# Nanobody recognition of a Desulfovibrio WGR domain-containing protein

The target, a WGR domain-containing protein from Desulfovibrio: MTYDLPDQSTSGKFWIGEARPEGLMLHWGKQGTSGQQRFIPADKCESNNAVLELEARAAKKLRDGYVLNTTKSSL

The starting nanobody, numbered sequentially rather than by an antibody scheme: QVQLVESGGGLVQPRGSLRLSCAASGFVSSISLISWYRQAPGKEREMVSTIFSYSGITNYSDSVKGRFTISRDNAKNTVYLHMNSLKPEDTAVYYCNADLGLSSPWGQGTQVTVSS

Predicted complex (target, then binder):
């Protein structure tokens, strides 16, 4: 499960989270840079669940002014 | 494939209440979150509220916080938007949207009109 949450503010930030069975992969930073990358093993995630950790973090980003990508392919 | 059908819109007086429904059908197990958006005439579509499928965590826009509540009935594959303390500025077509990962289908919309 993957969220791609571009920042709608003027600061030009990106945030990407991908939940995998083994843990949560995060990638974030200034648009146009390589940014920062972090992997959180599942046993370090909330309730040992990368999906729960991803949803909690994505909800916080939405509160901080990031937006959902609703223009994805229908296929 | 997922289809979304909104219902429950109508005409209501200021400070009134209304409940919208977003019924999902098809391959509903692939839905990661459902959102309510609204679009008033001459304005851009704006996010109103979201609910995450796994955790149930909710988010609200500042304009509706404390007045609207999003909830889910998994047995019916339906998401509700409970709207209280309605104002004329809440008048809009309300849409639900589902995030399936690779696609984000929309419903057809339901009109909410709050008389001035």
């Amino acid at each position: 499960m993957t969220y791609d949450l571009p920042d709608q503010s003027t600061s030009g930030k990106f945030w990407i989270g991908e939940a995998r069975p083994e843990g949560l992969m995060l990638h974030w930073g200034k648009q146009g840079t390589s940014g920062q990358q972090r992997f959180i093993p599942a046993d370090k995630c909330e309730s040992n669940n990368a999906v729960l950790e991803l949803e909690a973090r994505a909800a916080k980003k939405l509160r901080d002014g990031y937006v959902l990508n609703t223009t994805k392919s229908s296929l | 494939q997922v289809q979304l059908v909104e219902s429950g819109g109508g005409l209501v007086q200021p400070r009134g209440s209304l409940r919208l429904s977003c019924a999902a059908s098809g391959f509903v197990s692939s839905i990661s979150l459902i959102s309510w958006y609204r679009q008033a005439p001459g304005k851009e579509r704006e996010m109103v509220s979201t609910i995450f499928s796994y955790s149930g965590i909710t988010n609200y826009s500042d304009s509706v916080k404390g007045r609207f509540t999003i909830s889910r009935d998994n047995a019916k594959n339906t998401v509700y938007l409970h709207m209280n303390s309605l104002k004329p500025e809440d008048t809009a077509v309300y849409y639900c949207n589902a995030d399936l990962g690779l696609s984000s289908p929309w419903g057809q919309g339901t009109q909410v009109t709050v008389s001035s």

All structures and effects described here were predicted by computation, and none was measured experimentally.

## 1. Positions 32, 55 and 57

The first mutant carried asparagine in place of the binder's Ser32 (CDR1), proline in place of Ser55 and threonine in place of Ile57 (both CDR2). The starting design, which served as the baseline, had no reliable placement on the target.

With these substitutions, predicted affinity decreased. The mutant's placement was also uncertain, so no contacts could explain the result, and the baseline stood.

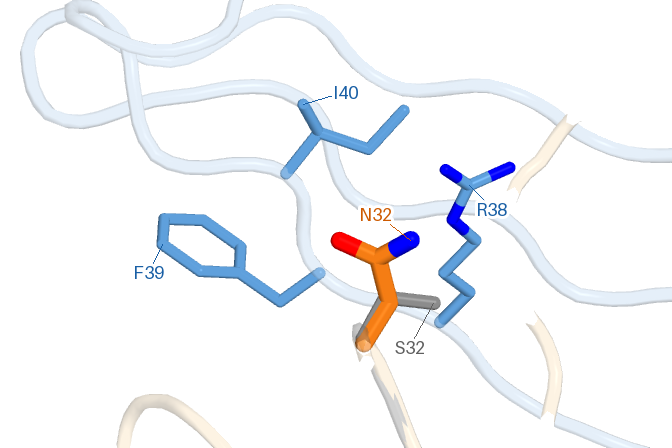
Asparagine in place of Ser32 near target Arg38, Phe39 and Ile40, with the old binder laid onto the new pose (old side chain gray, new one orange, target blue). These views use one predicted model apiece and draw its polar contacts as dashes; the text follows the consensus of the predictions, so the two can differ.

## 2. Position 32

Arginine was introduced in place of the binder's Ser32, which had no definable partners.

The substitution appeared to improve modelled binding greatly, and the mutant became the baseline. A defined interface emerged, although Arg32 only grazed target Tyr3 and Glu55. A long, positive side chain may have suited the acidic residues nearby, but such light contacts did not explain so large a gain.

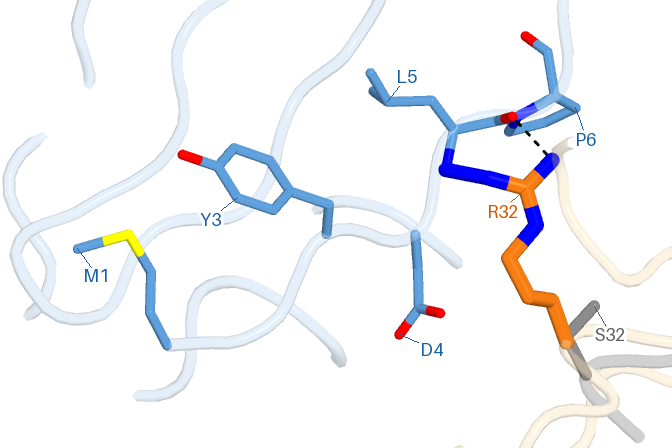
Arginine in place of Ser32, with target Tyr3, Asp4 and Leu5.

## 3. Positions 32, 102 and 104

This mutant combined proline in place of Arg32 with two CDR3 substitutions, isoleucine in place of Leu102 and arginine in place of Ser104. Arg32 had grazed target Tyr3 and Glu55, and Leu102 had brushed target Lys72. Ser104 had hydrogen-bonded to the target backbone at Asn69 and rested against Thr70 and Lys72.

Together, the three hurt predicted binding severely and were discarded. The binder no longer docked convincingly. Proline may have distorted CDR1, but its effect could not be separated from the others.

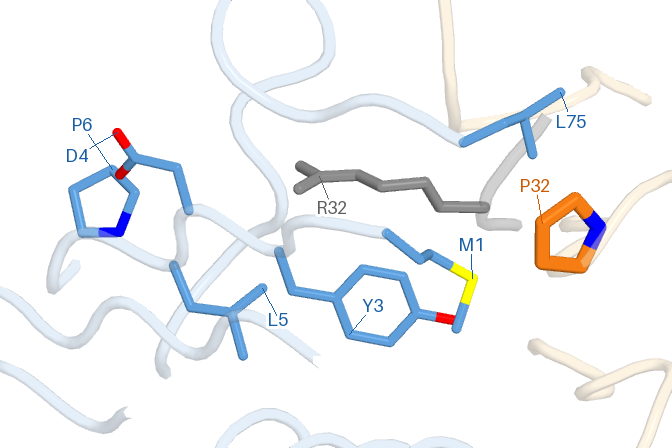
Proline in place of Arg32, with target Tyr3, Asp4, Leu5 and Pro6.

## 4. Position 104

Asparagine was tested in place of the binder's Ser104, the partner of target Asn69, Thr70 and Lys72.

Computed binding went down, and serine was kept. Asn104 touched only Thr70, and the hydrogen bond to Asn69 was gone. In this setting, the short hydroxyl was perhaps better placed than an amide to meet the target backbone.

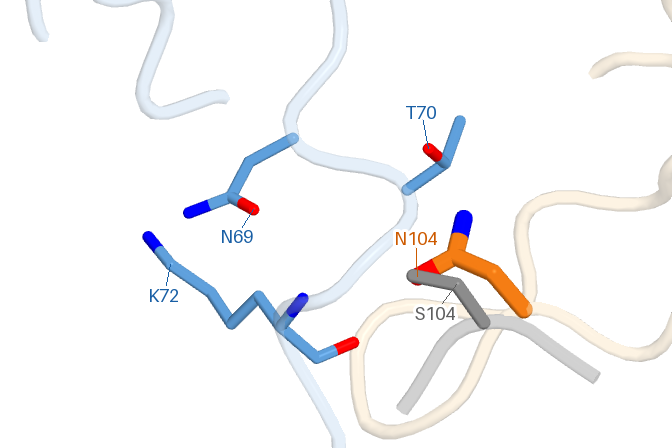
Asparagine in place of Ser104, with target Asn69, Thr70 and Lys72.

## 5. Position 32

Valine was put in place of the binder's Arg32, which lay lightly against target Tyr3 and Glu55.

The predicted outcome was a large loss of binding, and arginine stayed. The complex became ill-defined. Valine has neither arginine's reach nor its charge, and either could have mattered more than the sparse contacts implied.

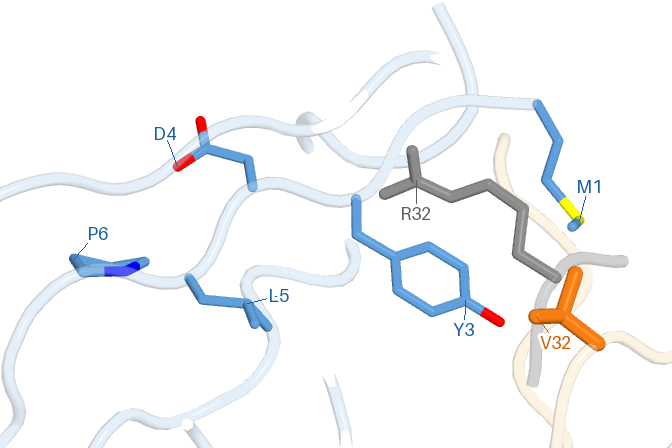
Valine in place of Arg32, with target Tyr3, Asp4 and Leu5.

## 6. Position 35

The next mutant had methionine in place of Ser35, a CDR1 residue in marginal contact with target Leu68.

This was likely a major setback for binding, and the baseline was retained. Met35 made no lasting contact with the target. The site may have lacked room for a longer side chain, though the contacts left the cause open.

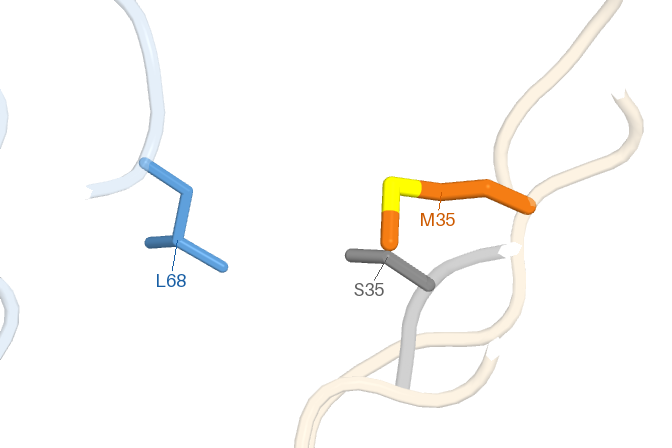
Methionine in place of Ser35, with target Leu68.

## 7. Position 97

Glycine was introduced in place of Asn97, a CDR3 residue that leaned on target Thr70.

With glycine, expected affinity decreased sharply, so asparagine remained. No dependable binding geometry was found. Removing the side chain probably took away support for Thr70 and may also have loosened the base of CDR3.

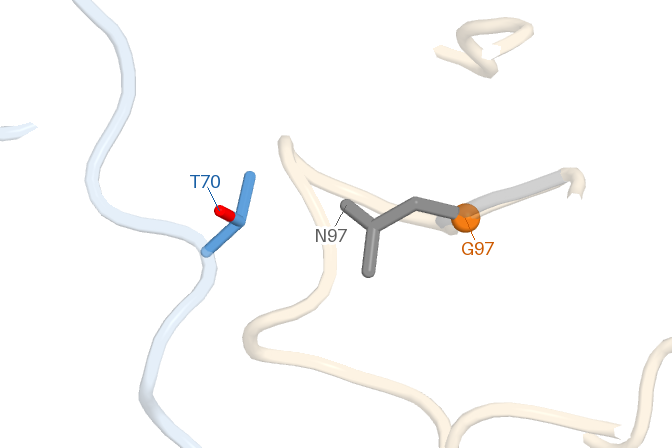
Glycine in place of Asn97, laid onto the earlier design's pose, with target Thr70.

## 8. Position 104

Glycine was tried in place of the binder's Ser104, which bonded to the backbone of target Asn69 and touched Thr70 and Lys72.

The substitution appeared to impair modelled binding heavily and was dropped. The binder's position became uncertain. Asparagine had at least preserved the Thr70 contact, whereas glycine offered no side chain and presumably made the loop more flexible.

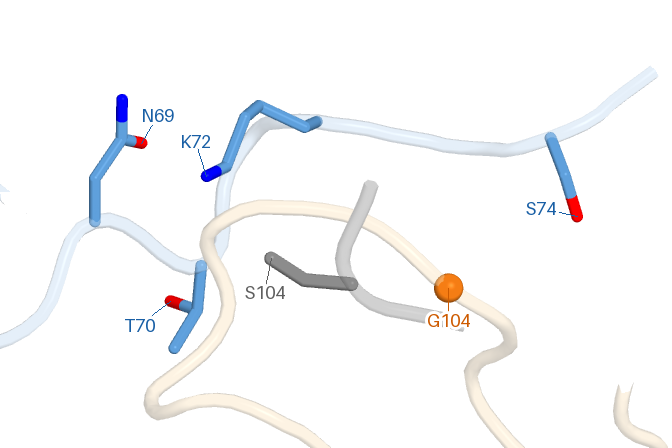
Glycine in place of Ser104, laid onto the earlier design's pose, with target Asn69, Thr70 and Lys72.

## 9. Position 54

This mutant had tryptophan in place of Tyr54 in CDR2. The tyrosine had hydrogen-bonded to target Asn49 and lain against Asn49, Val51 and Leu52, while its backbone bonded to target Glu55.

The larger ring hurt predicted binding and was not adopted. Trp54 kept the backbone bond and touched Val51 and Glu55, but lost Asn49 and Leu52. Its bulk may have fitted poorly against the target helix, although the contacts alone did not establish this.

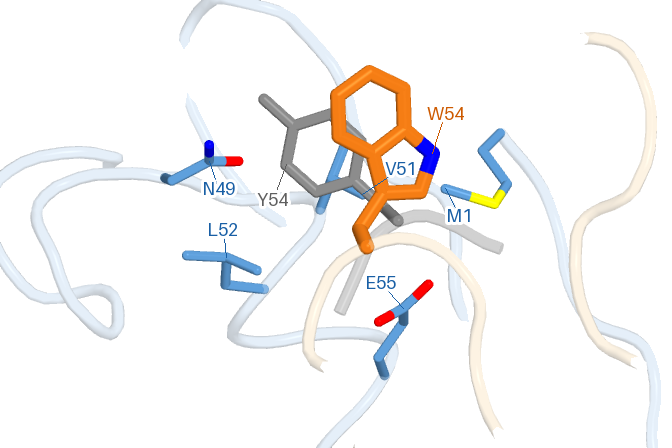
Tryptophan in place of Tyr54, with target Asn49, Val51, Leu52 and Glu55.

## 10. Position 55

Arginine was put in place of the binder's Ser55, which sat against target Glu55 and hydrogen-bonded to it through both backbone and side chain.

Computed binding went down steeply, and the baseline held. The mutant had no well-defined docking. Although arginine complements glutamate in charge, it was probably too long to reproduce serine's close-range bonding.

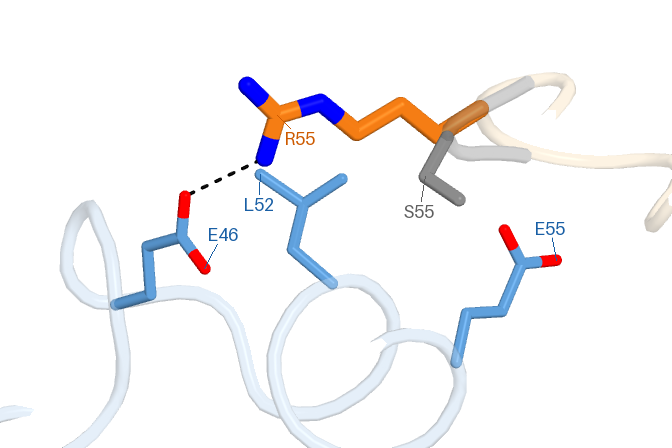
Arginine in place of Ser55, with target Glu46, Leu52 and Glu55.

## 11. Positions 54, 55 and 57

Three CDR2 substitutions came together: histidine in place of Tyr54, glycine in place of Ser55 and leucine in place of Ile57. On the target, Tyr54 had engaged Asn49, Val51, Leu52 and Glu55, Ser55 had bonded to Glu55, and Ile57 had covered Ala56.

The predicted outcome was a large loss of binding, and all three were set aside. The interface could no longer be assigned. Losing the serine hydroxyl was a plausible cause, but this mutant did not isolate it.

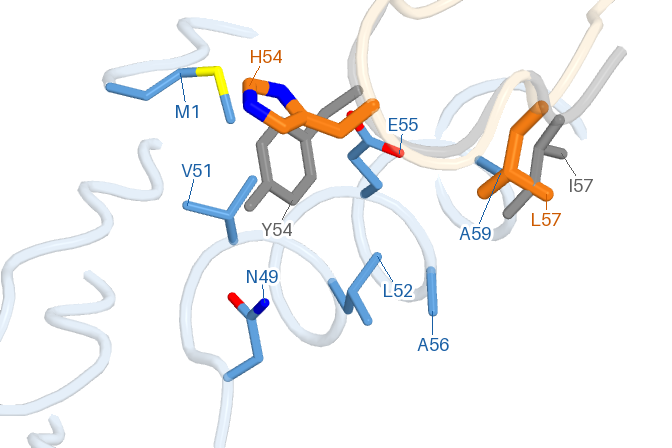
Histidine in place of Tyr54 and leucine in place of Ile57, with target Asn49, Val51, Leu52, Glu55 and Ala56.

## 12. Positions 57, 97 and 104

The binder received methionine in place of Ile57, leucine in place of Asn97 and arginine in place of Ser104. The original residues had touched, respectively, target Ala56, Thr70 and the loop from Asn69 to Lys72.

The combination was likely a setback for binding and was not kept. Met57 reached target Glu55 and Ala56, and Arg104 spanned Leu68 to Thr70 while bonding to the Asn69 backbone, but Leu97 had no persistent partner. Elsewhere, binder Phe52 lost its packing with target Leu62, as did binder Ser55 with Glu55, and binder Lys65 approached the like-charged target Arg63. These costs may have outweighed the new contacts.

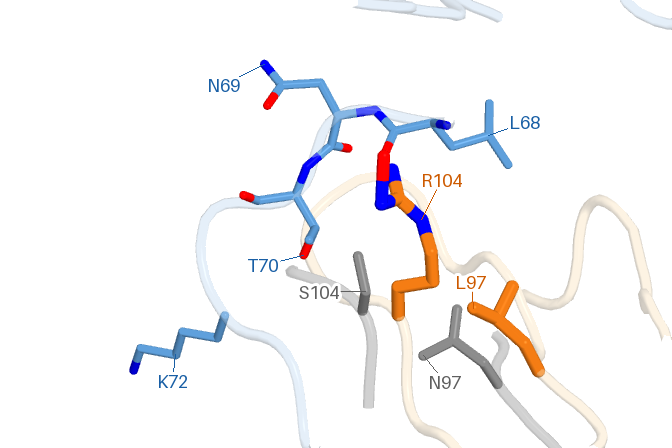
Arginine in place of Ser104 and leucine in place of Asn97, with target Leu68, Asn69, Thr70 and Lys72.

## 13. Position 54

Glycine was tested in place of the binder's Tyr54, whose side chain met target Asn49, Val51 and Leu52 and whose backbone bonded to Glu55.

With glycine, predicted affinity stayed about the same, and the baseline was unchanged. Of this position's contacts, only the backbone bond survived. Binder Asn59 also exchanged a hydrogen bond to target Arg63 for contact with Leu62. The ring thus seemed dispensable, suggesting that tryptophan's penalty had come from poor fit rather than lost contacts.

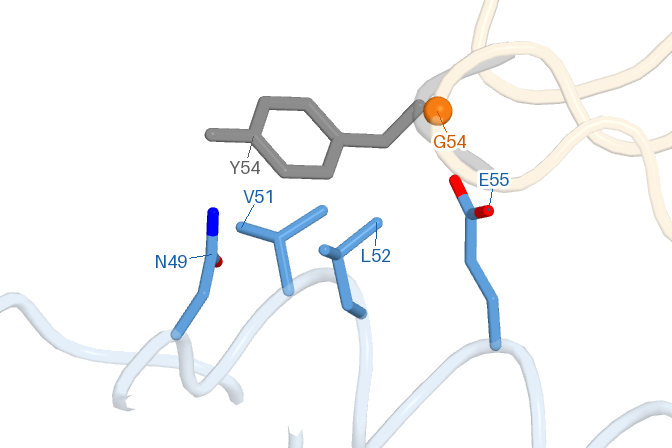
Glycine in place of Tyr54, with target Asn49, Val51, Leu52 and Glu55.

## 14. Position 33

Aspartate was introduced in place of Leu33, a CDR1 residue nestled against target Leu68.

The substitution appeared to impair modelled binding severely, and leucine stayed. The binder lacked a credible placement. A carboxylate is costly to strip of water, and a leucine neighbour would have offered it no compensation.

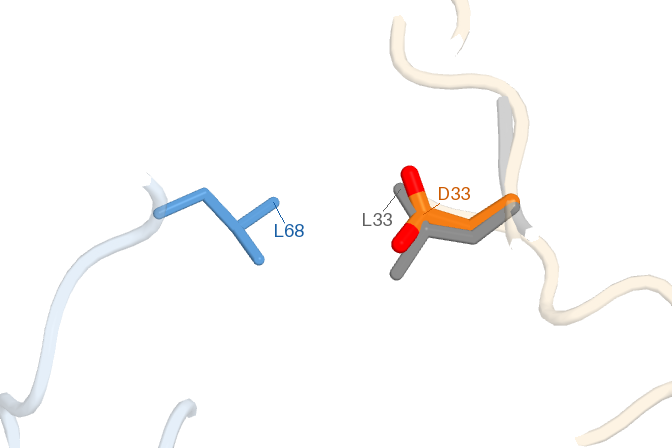
Aspartate in place of Leu33, laid onto the earlier design's pose, with target Leu68.

## 15. Position 59

This mutant carried tyrosine in place of Asn59 in CDR2. The asparagine had touched target Ala59 and hydrogen-bonded both to its backbone and to Arg63.

The aromatic residue helped predicted binding greatly, giving a new baseline. Tyr59 gave up those hydrogen bonds and lay against target Leu62 and Arg63. Binder Leu33 also gained contact with target Pro6, and framework Met47 with target Leu62 and Leu68. A broad ring probably suited leucine and arginine's aliphatic stem, and may have seated the whole nonpolar patch more closely.

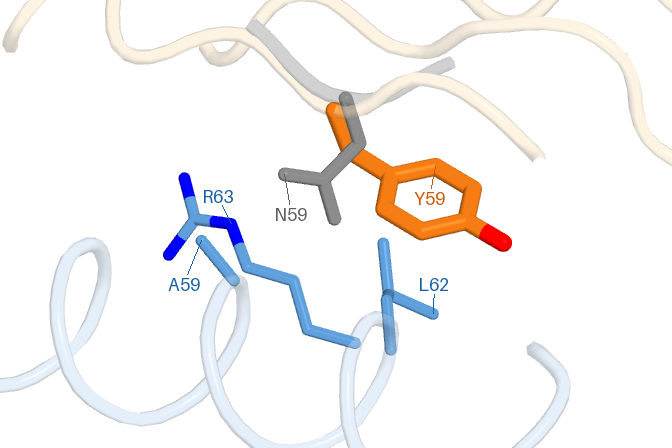
Tyrosine in place of Asn59, with target Ala59, Leu62 and Arg63.

## 16. Positions 54, 99 and 104

The binder received arginine in place of Tyr54, tyrosine in place of Asp99 (CDR3) and asparagine in place of Ser104. Tyr54 had engaged target Asn49, Val51, Leu52 and Glu55. Asp99 had touched target Pro6 and formed a salt bridge with Lys72, while Ser104 now shared a backbone-to-backbone hydrogen bond with target Ser73.

Computed binding went up, and all three were carried forward. Arg54 touched target Tyr3, Val51 and Glu55, keeping its backbone bond. Tyr99 lay along target Asp4, Leu5 and Pro6 and hydrogen-bonded to Asp4, while Asn104 touched Thr70. Better coverage of the target's N-terminal loop may have repaid the lost salt bridge. No single substitution could be credited, and Asn104 alone had been unfavorable in an earlier baseline.

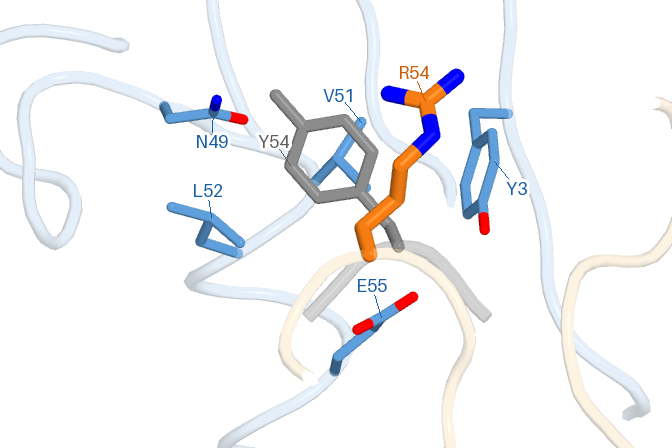
Arginine in place of Tyr54, with target Tyr3, Asn49, Val51, Leu52 and Glu55.

## 17. Positions 55, 58 and 99

This mutant had asparagine in place of Ser55, isoleucine in place of Thr58 (CDR2) and asparagine in place of Tyr99. Ser55 had bonded to target Glu55, Thr58 had skimmed target Arg63, and Tyr99 had covered target Asp4 to Pro6.

The predicted outcome was a large loss of binding, leaving the baseline in place. No trustworthy complex emerged. Disturbing the Glu55 bonds and removing the ring could both have contributed, in unknown shares.

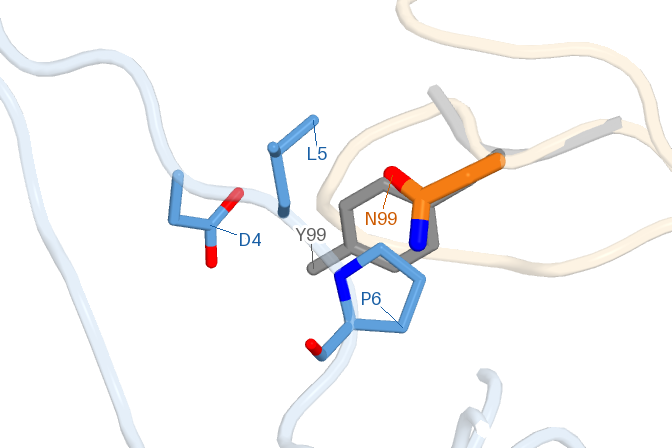
Asparagine in place of Tyr99, laid onto the earlier design's pose, with target Asp4, Leu5 and Pro6.

## 18. Position 32

Leucine was put in place of the binder's Arg32. In this baseline, the arginine rested on target Tyr3 and held Asp4 through a salt bridge and a hydrogen bond to its backbone.

This was likely a major setback for binding, and arginine was retained. Leu32 touched target Met1 and Tyr3 and made a backbone hydrogen bond to Tyr3, but both links to Asp4 vanished. Binder Tyr99 gained target Leu68, while binder Leu33, Phe52 and Arg54 lost target Pro6, Leu5 and Tyr3, respectively. Arginine's charged tip had probably helped hold the N-terminal loop against the binder.

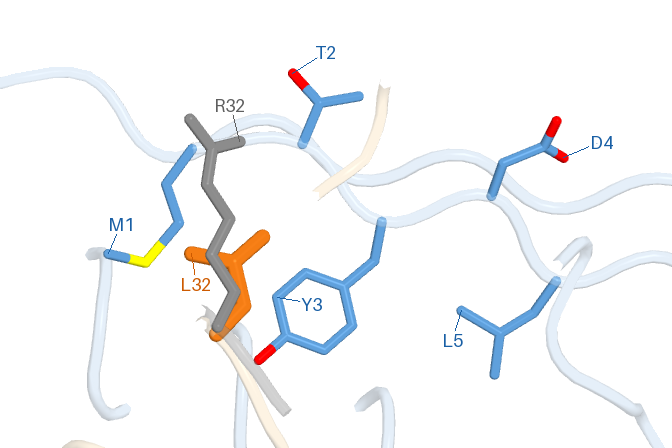
Leucine in place of Arg32, with target Met1, Tyr3, Asp4 and Leu5.

## What the target favored

The best design was mutant 16, which differed from the start by Arg32, Arg54, Tyr59, Tyr99 and Asn104. It was predicted to bind far better, through a confidently modelled interface.

Final sequence: QVQLVESGGGLVQPRGSLRLSCAASGFVSSIRLISWYRQAPGKEREMVSTIFSRSGITYYSDSVKGRFTISRDNAKNTVYLHMNSLKPEDTAVYYCNAYLGLSNPWGQGTQVTVSS

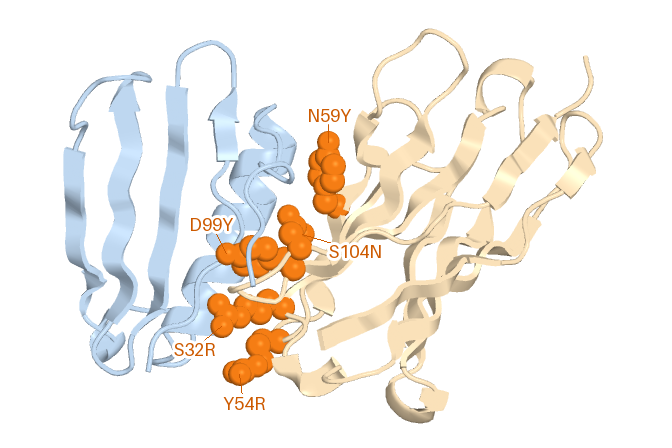
The final complex, with the target pale blue, the binder pale orange and the side chains that differ from the start as orange spheres.

At the target's N-terminal loop, the predictions favored arginine at binder position 32, paired with Asp4. Binder Tyr99 lay along the same loop, although its benefit was never isolated.

On the helical face, they favored a broad ring at binder position 59, against target Leu62 and Arg63, and a small hydroxyl at 55, bonded to target Glu55. Position 54 accepted tyrosine, glycine and, in combination, arginine, each keeping the backbone bond. Binder Phe52, never varied, bridged target Leu5 and the helix, flanked by binder Met47, Thr50 and Ile57.

At the target's Leu68 to Thr70 loop, the predictions favored a nonpolar residue at binder position 33, serine at 35 and asparagine at 97. Binder Asn104 met Thr70 alongside framework Tyr37 and Trp106, without being shown to surpass serine.

They disfavored aliphatic residues at binder position 32, a negative charge at 33, added bulk at 35 or 55, tryptophan at 54, and glycine at 97 or 104.